# Side-chain substitutions in a minibinder for a cyanobacterial nucleotidyl transferase domain

A surface that mixes nonpolar side chains with arginine and lysine poses two problems at once: a binder must shield the nonpolar groups from water while leaving the charges solvated or suitably paired. The largely helical site considered here was such a surface, on a polymerase nucleotidyl transferase domain-containing protein from Cyanophyceae.

The target sequence was: MNFTSSTSYHPQAEDTSIEADIYLFNRLRQLSFKDRLEIFAAHDRGVKKLSLAGVKMRNREAPIETIRLHFARAVLGDKFPEGFQPKGTDEKMWIQDSIALAGELHQIFESVNILYYVSGGVASSIHGEARSTRDLDLVISLEVGRVNIVVQTLETAGFYCLALSVENIKQGRERSLSITHTVTIANADLIIMDNSAFAISQMSRRILALVEGVSPFWVASREDMVLQKLMWGRGSQS

The starting design, a three-helix minibinder of 74 residues, was: MSEEEKEILKILTSAFFTYKRLFGSAKRAKEELKRTVKVFFPEVDIDDISEDLDDEEFLLRLAKKLSEFSERQR

Computed backbone of the complex, before any changes:
């Protein structure tokens, strides 16, 4: 127990050596871009398979709808939205990874002409950085006048959008919307970009990830991922 | 081996090879797999399964522990 916690900087835990982090990072950078995407997607699906196995073991004779709710609770954790009621009985739909979700959201946002890019841990993994979370974060360009049509489009595609959050966004009280698919139980956080020159520039530098066998999606540039990490490391997000 | 234990072993084996590709080390892959299992099976004590075991033996023991947990839920 030592330390460095007085700064906004959030290093990895003390029992995780810097050398181990550098090794993992270099390992990911040696893989092709396609390999990194496939490994990340396979990891995400494997975690969901283990979760489902555990839910089934605890609920052997329960109807599928009960298993579905327990599974949703297990994989969503703290992100389980108030009032969320998952639908559908096809377990294969529940084993969806964040790369597949990004591809689905790509089609949706392109259909309504919403600029976006994948950021956060998924983007970091794509650029070969270690210890990314499985959470899917999108930065979106969304004017208040377009909120209703975008939410309606997402809901028509099967996503649950918390009505209070939508109202808070329309009133300027929130700048993020968590969306959860009612059939696949997959979750993404939509972060509405501000109008700063920096935010506009980051959107203009987004890169289209085109990989054989993977649905395309926009992702933050490597340069902007580095900048975002430096800004997060200073704790500017209070 | 029961059908459930076979299914558990299949899931664990797939996850192990995914981790092995990611980390480049069988030992690190086993450590990460144990961490993942602890998240979804916190009731099961798996700390006594050594990462130094042969890969197959490690996976078989892990699958057996999860299968035994499953039987206790009956």
């Amino acid at each position: 127990m030592n330390f460095t916690s007085s700064t906004s900087y959030h290093p990895q835990a003390e029992d995780t050596s810097i050398e181990a982090d550098i090794y993992l990072f270099n390992r990911l950078r040696q893989l092709s871009f396609k390999d990194r995407l496939e490994i990340f997607a396979a990891h995400d699906r494997g975690v969901k398979k283990l979760s489902l196995a555990g839910v089934k073991m605890r609920n052997r004779e329960a109807p599928i709808e009960t298993i579905r709710l327990h599974f949703a609770r297990a994989v969503l954790g703290d992100k389980f939205p108030e009032g969320f009621q998952p639908k559908g009985t096809d377990e294969k739909m529940w084993i969806q990874d964040s790369i597949a979700l990004a591809g689905e959201l790509h089609q949706i946002f392109e259909s309504v002409n919403i600029l976006y890019y994948v950021s956060g841990g998924v983007a970091s993994s794509i650029h070969g950085e270690a210890r990314s979370t499985r959470d899917l974060d999108l930065v979106i360009s969304l004017e208040v006048g377009r909120v209703n049509i975008v939410v309606q489009t997402l809901e028509t595609a099967g996503f649950y959008c918390l009505a209070l959050s939508v109202e808070n966004i329309k009133q300027g009280r929130e700048r993020s919307l968590s969306i959860t698919h009612t059939v696949t139980i997959a979750n993404a956080d939509l972060i509405i970009m501000d109008n700063s020159a920096f935010a506009i520039s980051q959107m203009s530098r987004r890169i289209l990830a085109l990989v054989e066998g993977v649905s395309p999606f926009w992702v933050a540039s490597r340069e902007d991922m580095v900048l975002q990490k430096l800004m997060w490391g200073r704790g500017s997000q209070s | 081996m029961s059908e459930e234990e076979k299914e558990i072993l299949k899931i664990l084996t797939s996850a192990f090879f995914t981790y092995k590709r990611l980390f480049g080390s069988a030992k690190r892959a086993k450590e990460e797999l144990k961490r993942t299992v602890k998240v979804f099976f916190p009731e099961v004590d798996i700390d006594d399964i050594s990462e130094d075991l042969d890969d197959e033996e490690f996976l078989l023991r892990l699958a057996k522990k999860l299968s035994e947990f499953s039987e206790r839920q009956r």

All structures and outcomes were computed rather than measured, each effect coming from a comparison of predicted interfaces. Every mutant was judged against its parent, the best design up to that point.

1. Introducing S70I into the binder greatly lowered its predicted affinity. In the parent, S70 on helix 3 lay against target M57 and formed a hydrogen bond with target R60, whereas the mutant could not be placed reliably on the target. Isoleucine has no hydroxyl and is bulkier than serine, so either the lost bond or crowding may have been responsible. The starting design remained the parent.

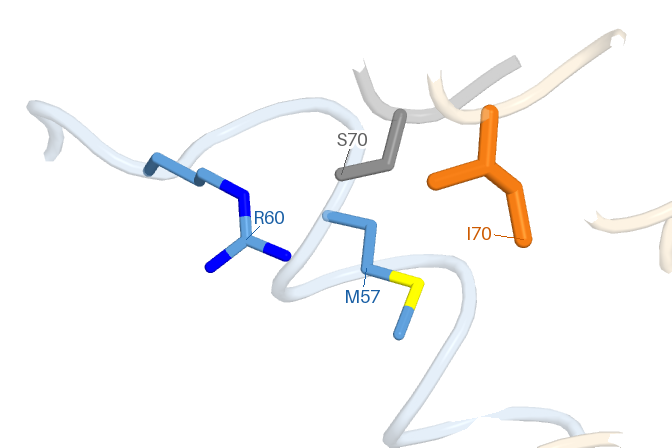
S70I is shown with target M57 and R60, with the old side chain in gray, the new one in orange and target residues in blue. The close-ups each come from a single predicted structure, whose polar contacts are dashed; the text goes by what most predictions agree on, which may be fewer bonds.

2. L12M was expected to weaken binding. L12, on helix 1, only grazed target L50, and methionine made fuller contact with it. The contacts therefore did not explain the loss, although ordering a flexible methionine may have cost more than the contact returned. Leucine was retained.

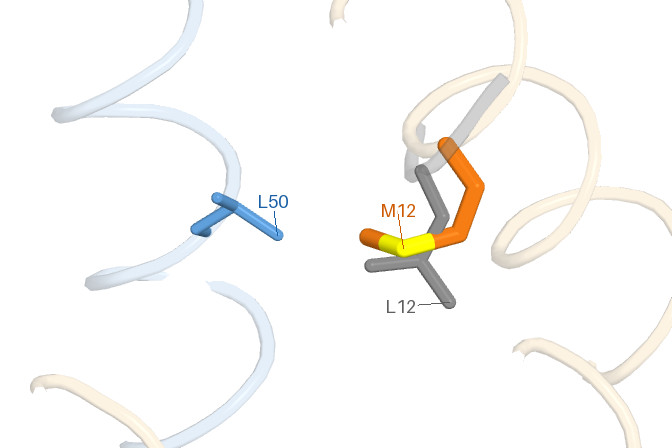
L12M is shown beside target L50.

3. The binder with F41L was a weaker predicted hit than the parent. F41, in the loop after helix 2, covered target A53, G54 and M57, but the mutant's binding arrangement was uncertain. Alanine and glycine leave a shallow patch on a helix, which a broad aromatic ring probably covered better than leucine could. The substitution was discarded.

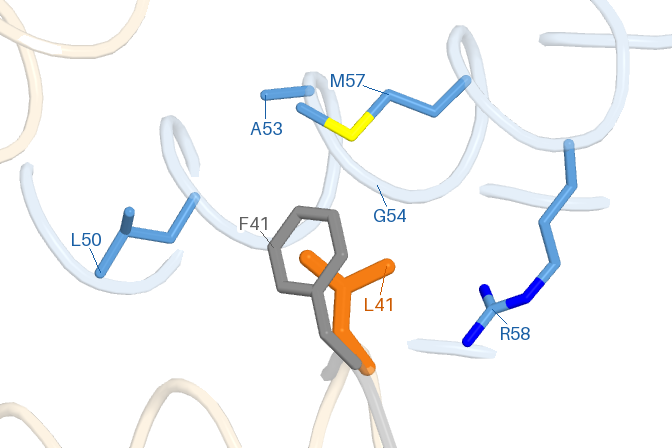
F41L is shown with target L50, A53, G54, M57 and R58.

4. Introducing T18E/E43D sharply reduced the computed affinity. T18 on helix 1 had rested against target A42 and H43, and loop residue E43 had formed a salt bridge with target R58. No dependable complex emerged for the mutant. A charge in the close quarters of position 18 and a shorter acid at 43 were both plausible liabilities, but this mutant could not separate them. Neither was kept.

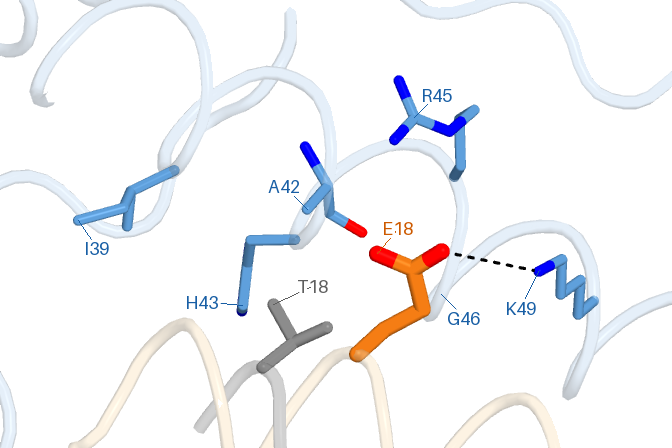
T18E is shown with target residues including A42, H43 and G46.

5. E43A/L66Q was predicted to weaken binding severely. Alanine removed the carboxylate that paired with target R58, while glutamine put a polar group at a helix 3 position that had only brushed target M57. The mutant's position on the target was unresolved. The lost salt bridge, disturbed packing within the binder, or both could have contributed, and the parent stood.

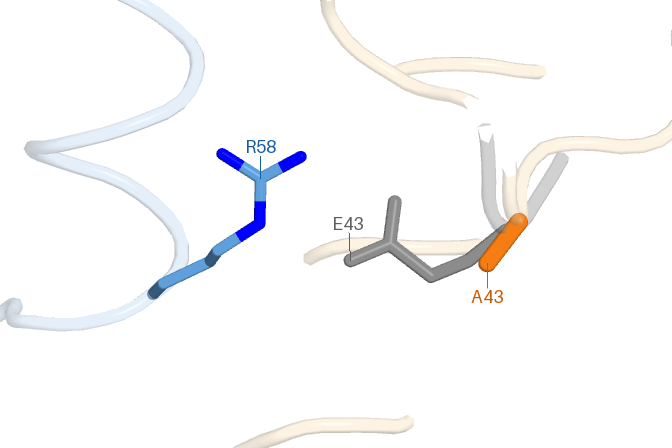
E43A is shown near target R58, with the mutant laid onto the parent's pose.

6. With E43L, the binder was modelled as weaker than the parent. Leucine offered nonpolar bulk but could not reproduce the salt bridge to target R58, and no reliable new contacts could be assigned. Because this substitution came alone, it suggested that the acidic group of E43 mattered. Glutamate stayed.

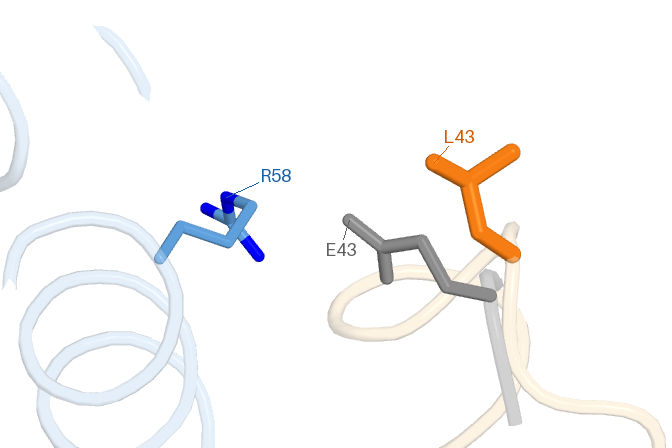
E43L is shown beside target R58.

7. Introducing E4Y lowered the predicted affinity. E4, near the start of helix 1, had formed a salt bridge with target R60, and without it the complex was poorly defined. An aromatic ring can interact with arginine, but here tyrosine apparently did not make up for the lost charge pair. It was not carried forward.

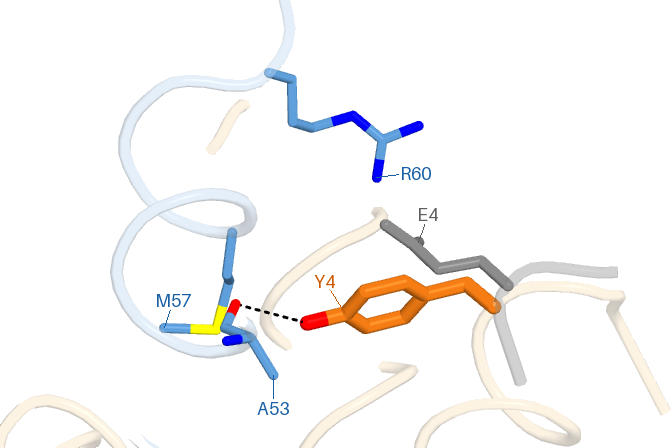
E4Y is shown with target A53, M57 and R60.

8. The expectation for F69Y was weaker binding. F69 on helix 3 had sat against target M57, while the mutant found no well-supported placement. Tyrosine adds only a hydroxyl, so the likely difficulty was fitting that polar group into nonpolar packing. Phenylalanine was retained.

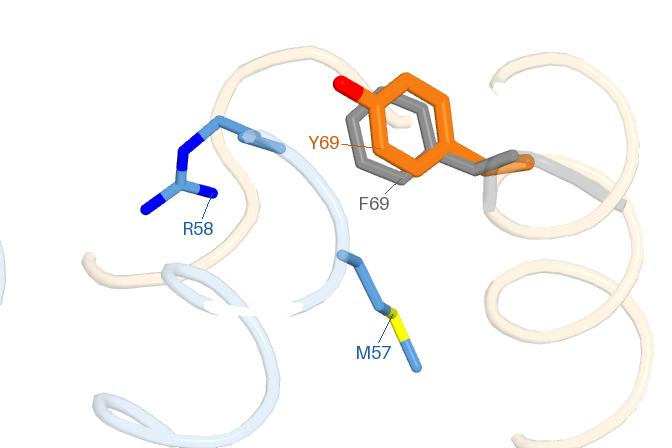
F69Y is shown with target M57 and R58.

9. The binder with I11F/F40L/F41E was a far weaker predicted hit than the parent. I11 on helix 1 had contacted target K49 and L50. Binder F40 on helix 2 had covered target V47, L50 and S51 and made a backbone hydrogen bond with target R58, while F41 covered the patch around target G54. The mutant gave no trustworthy complex. Placing a charge on that patch was probably costly, but the altered shapes at 11 and 40 could have shared the blame. All three were dropped.

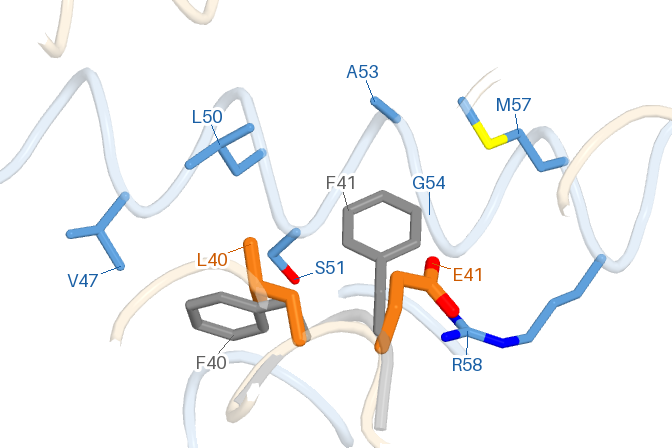
F40L and F41E are laid onto the parent's pose, with target residues including V47, L50, G54 and M57.

10. Introducing E43D alone reduced the computed affinity. Aspartate kept the charge that had paired with target R58 but was one methylene shorter, and the binding arrangement became uncertain. Taken with E43L, this suggested that the salt bridge needed reach as well as charge. The larger loss in mutant 4 also implied that T18E had added harm there. The parent was unchanged.

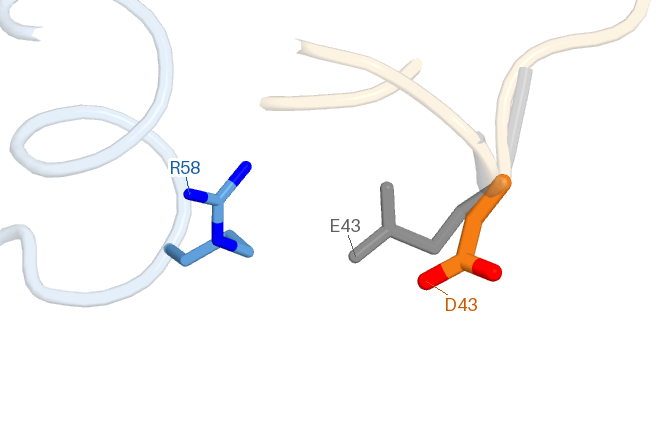
E43D is shown beside target R58.

11. E43D/R74E was expected to weaken binding greatly. Besides shortening the partner of target R58, it reversed the charge of the binder's terminal R74, which had lain against target R60 despite their like charges. That reversal might have relieved repulsion, yet the pair fared worse than E43D alone and was rejected. With no reliable structure for the mutant, the additional loss went unexplained.

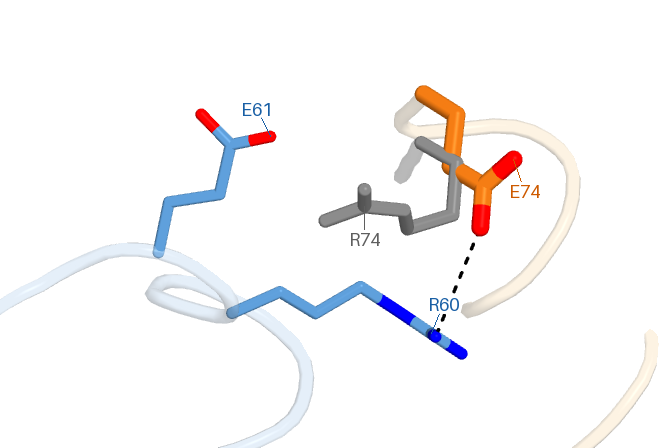
R74E is shown with target R60 and E61.

12. The binder with V39E was a stronger predicted hit than the parent. V39 on helix 2 had made no consistent contact with the target, whereas glutamate formed a salt bridge with R134 in a target loop. Elsewhere, binder T36 gained contact with target V47, and binder R21 lost its salt bridge to target D35. The gain probably came from giving an idle position a complementary charge. This mutant became the parent.

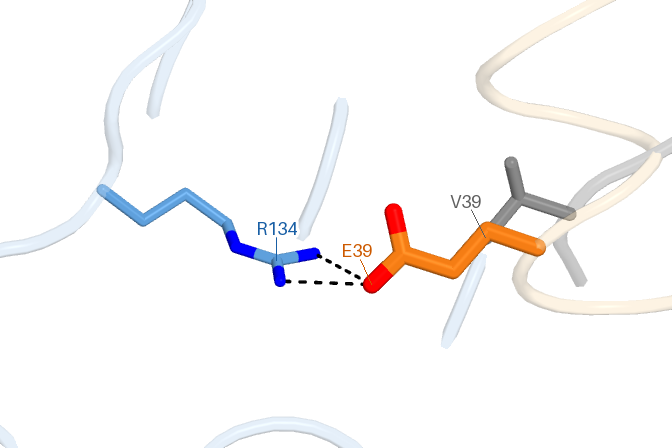
V39E is shown beside target R134.

13. Introducing R21L/F41Q/R74Q greatly lowered the modelled affinity. In the parent, R21 on helix 1 touched target I39, F41 covered target G54 and M57, and R74 lay along target R60. The mutant could not be positioned with confidence. Loss of the ring at 41 was a reasonable suspect, given F41L, although its share was not isolated. The V39E parent was kept.

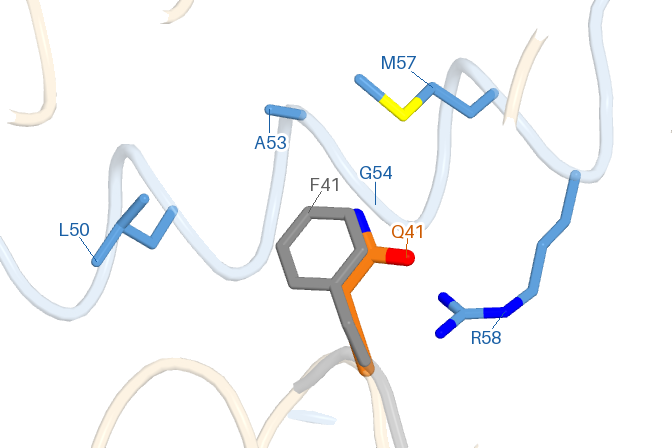
F41Q is laid onto the parent's pose, with target residues including A53, G54 and M57.

14. E4R/R74K was predicted to weaken binding severely. Both original residues had contacted target R60, and the mutant's interface was unresolved. Lysine preserved the positive charge at 74, but arginine at 4 replaced a salt bridge with potential repulsion. That reversal seemed the likelier cause and agreed with E4Y, though a contribution from R74K could not be excluded. Neither was adopted.

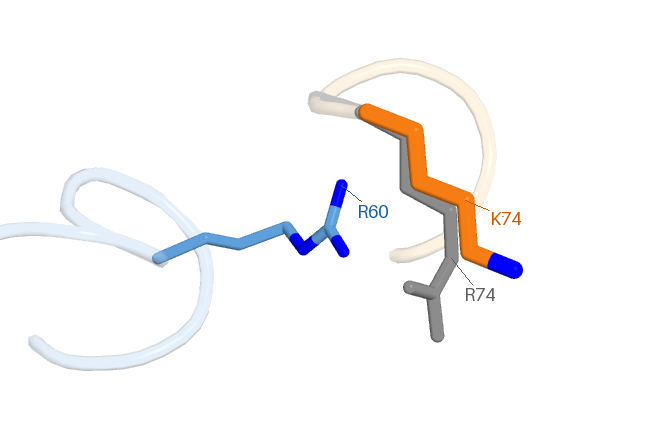
R74K is shown beside target R60.

15. With R21Y/L22M, the binder was computed to be stronger than the parent. These helix 1 neighbours kept the same partners: position 21 contacted target I39, and position 22 contacted target I39 and H43. The contacts thus offered no clear explanation. A better nonpolar fit around target I39 was possible, but neither substitution could be credited alone. Both joined V39E in the new parent.

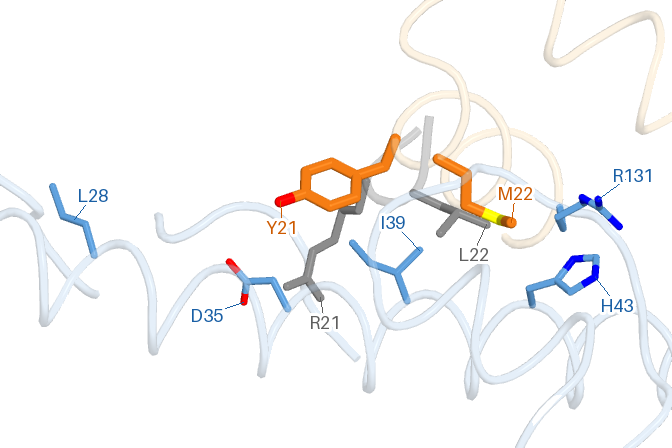
R21Y and L22M are shown with target residues including D35, I39 and H43.

16. Introducing Y21A/R35K/T36V raised the predicted affinity. Alanine at 21 still touched target I39, suggesting that a large side chain was unnecessary there. On helix 2, neither arginine nor lysine at 35 engaged the target consistently. T36 had only skimmed target V47 and L50, whereas valine settled against V47, and binder M22 also gained contact with target F40. Exchanging threonine's hydroxyl for a methyl plausibly suited the nonpolar surface, but the three effects were not separated. All were carried forward.

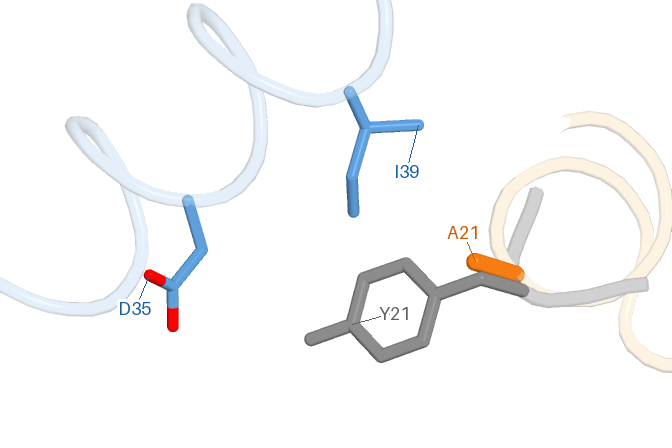
Y21A is shown with target D35 and I39.

17. The expectation for F40N/S70Q/R74D was much weaker binding. Binder F40 had contacted target V47, S51 and A74, in addition to its backbone hydrogen bond with target R58. S70 had touched target M57 and hydrogen-bonded to target R60, against which binder R74 also rested. No dependable complex was obtained. Lost aromatic packing and a disturbed fit around target R60 were both plausible causes, and the parent was retained.

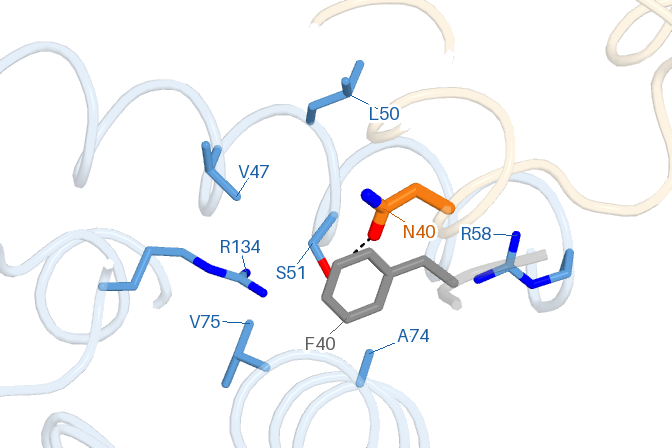
F40N is shown with target residues including V47, S51, R58 and A74.

The best design overall was mutant 16, which differed from the start by R21A/L22M/R35K/T36V/V39E. It was predicted to bind far better than the starting design, and its interface was modelled with confidence.

Its sequence was: MSEEEKEILKILTSAFFTYKAMFGSAKRAKEELKKVVKEFFPEVDIDDISEDLDDEEFLLRLAKKLSEFSERQR

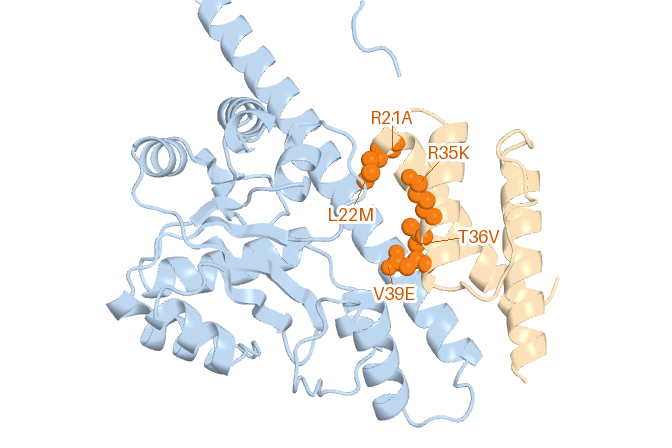
The final complex is shown with the target in pale blue, the binder in pale orange and the side chains that differ from the start as orange spheres.

The predictions favored a binder with a nonpolar centre fitted to the target's helical surface. Binder I11, L12, V36 and F40 covered the region from target V47 to S51, while I8, F41 and F69 gathered around target M57. Single substitutions supported phenylalanine at 41 and 69 and leucine at 12. Farther along, binder T18, Y19, A21 and M22 met the region from target I39 to H43, with A21 and M22, like V36, supported only in combination. Binder F23 and E32 reached the target loop around S132 but were never varied.

Around this centre, the predictions favored glutamates facing the target's arginines: E4 with R60, E39 with R134 and E43 with R58. They also favored a small hydrogen-bonding serine at binder position 70. The changes to avoid were shortening or removing the acid at 43, removing it at 4, giving up the ring at 41, adding a hydroxyl at 69 and placing nonpolar bulk at 70. Negative charge was not favored everywhere, since every combination that put an acid at 18, 41 or 74 fared much worse. The added acid that improved predicted binding occupied an unused position within reach of a target arginine.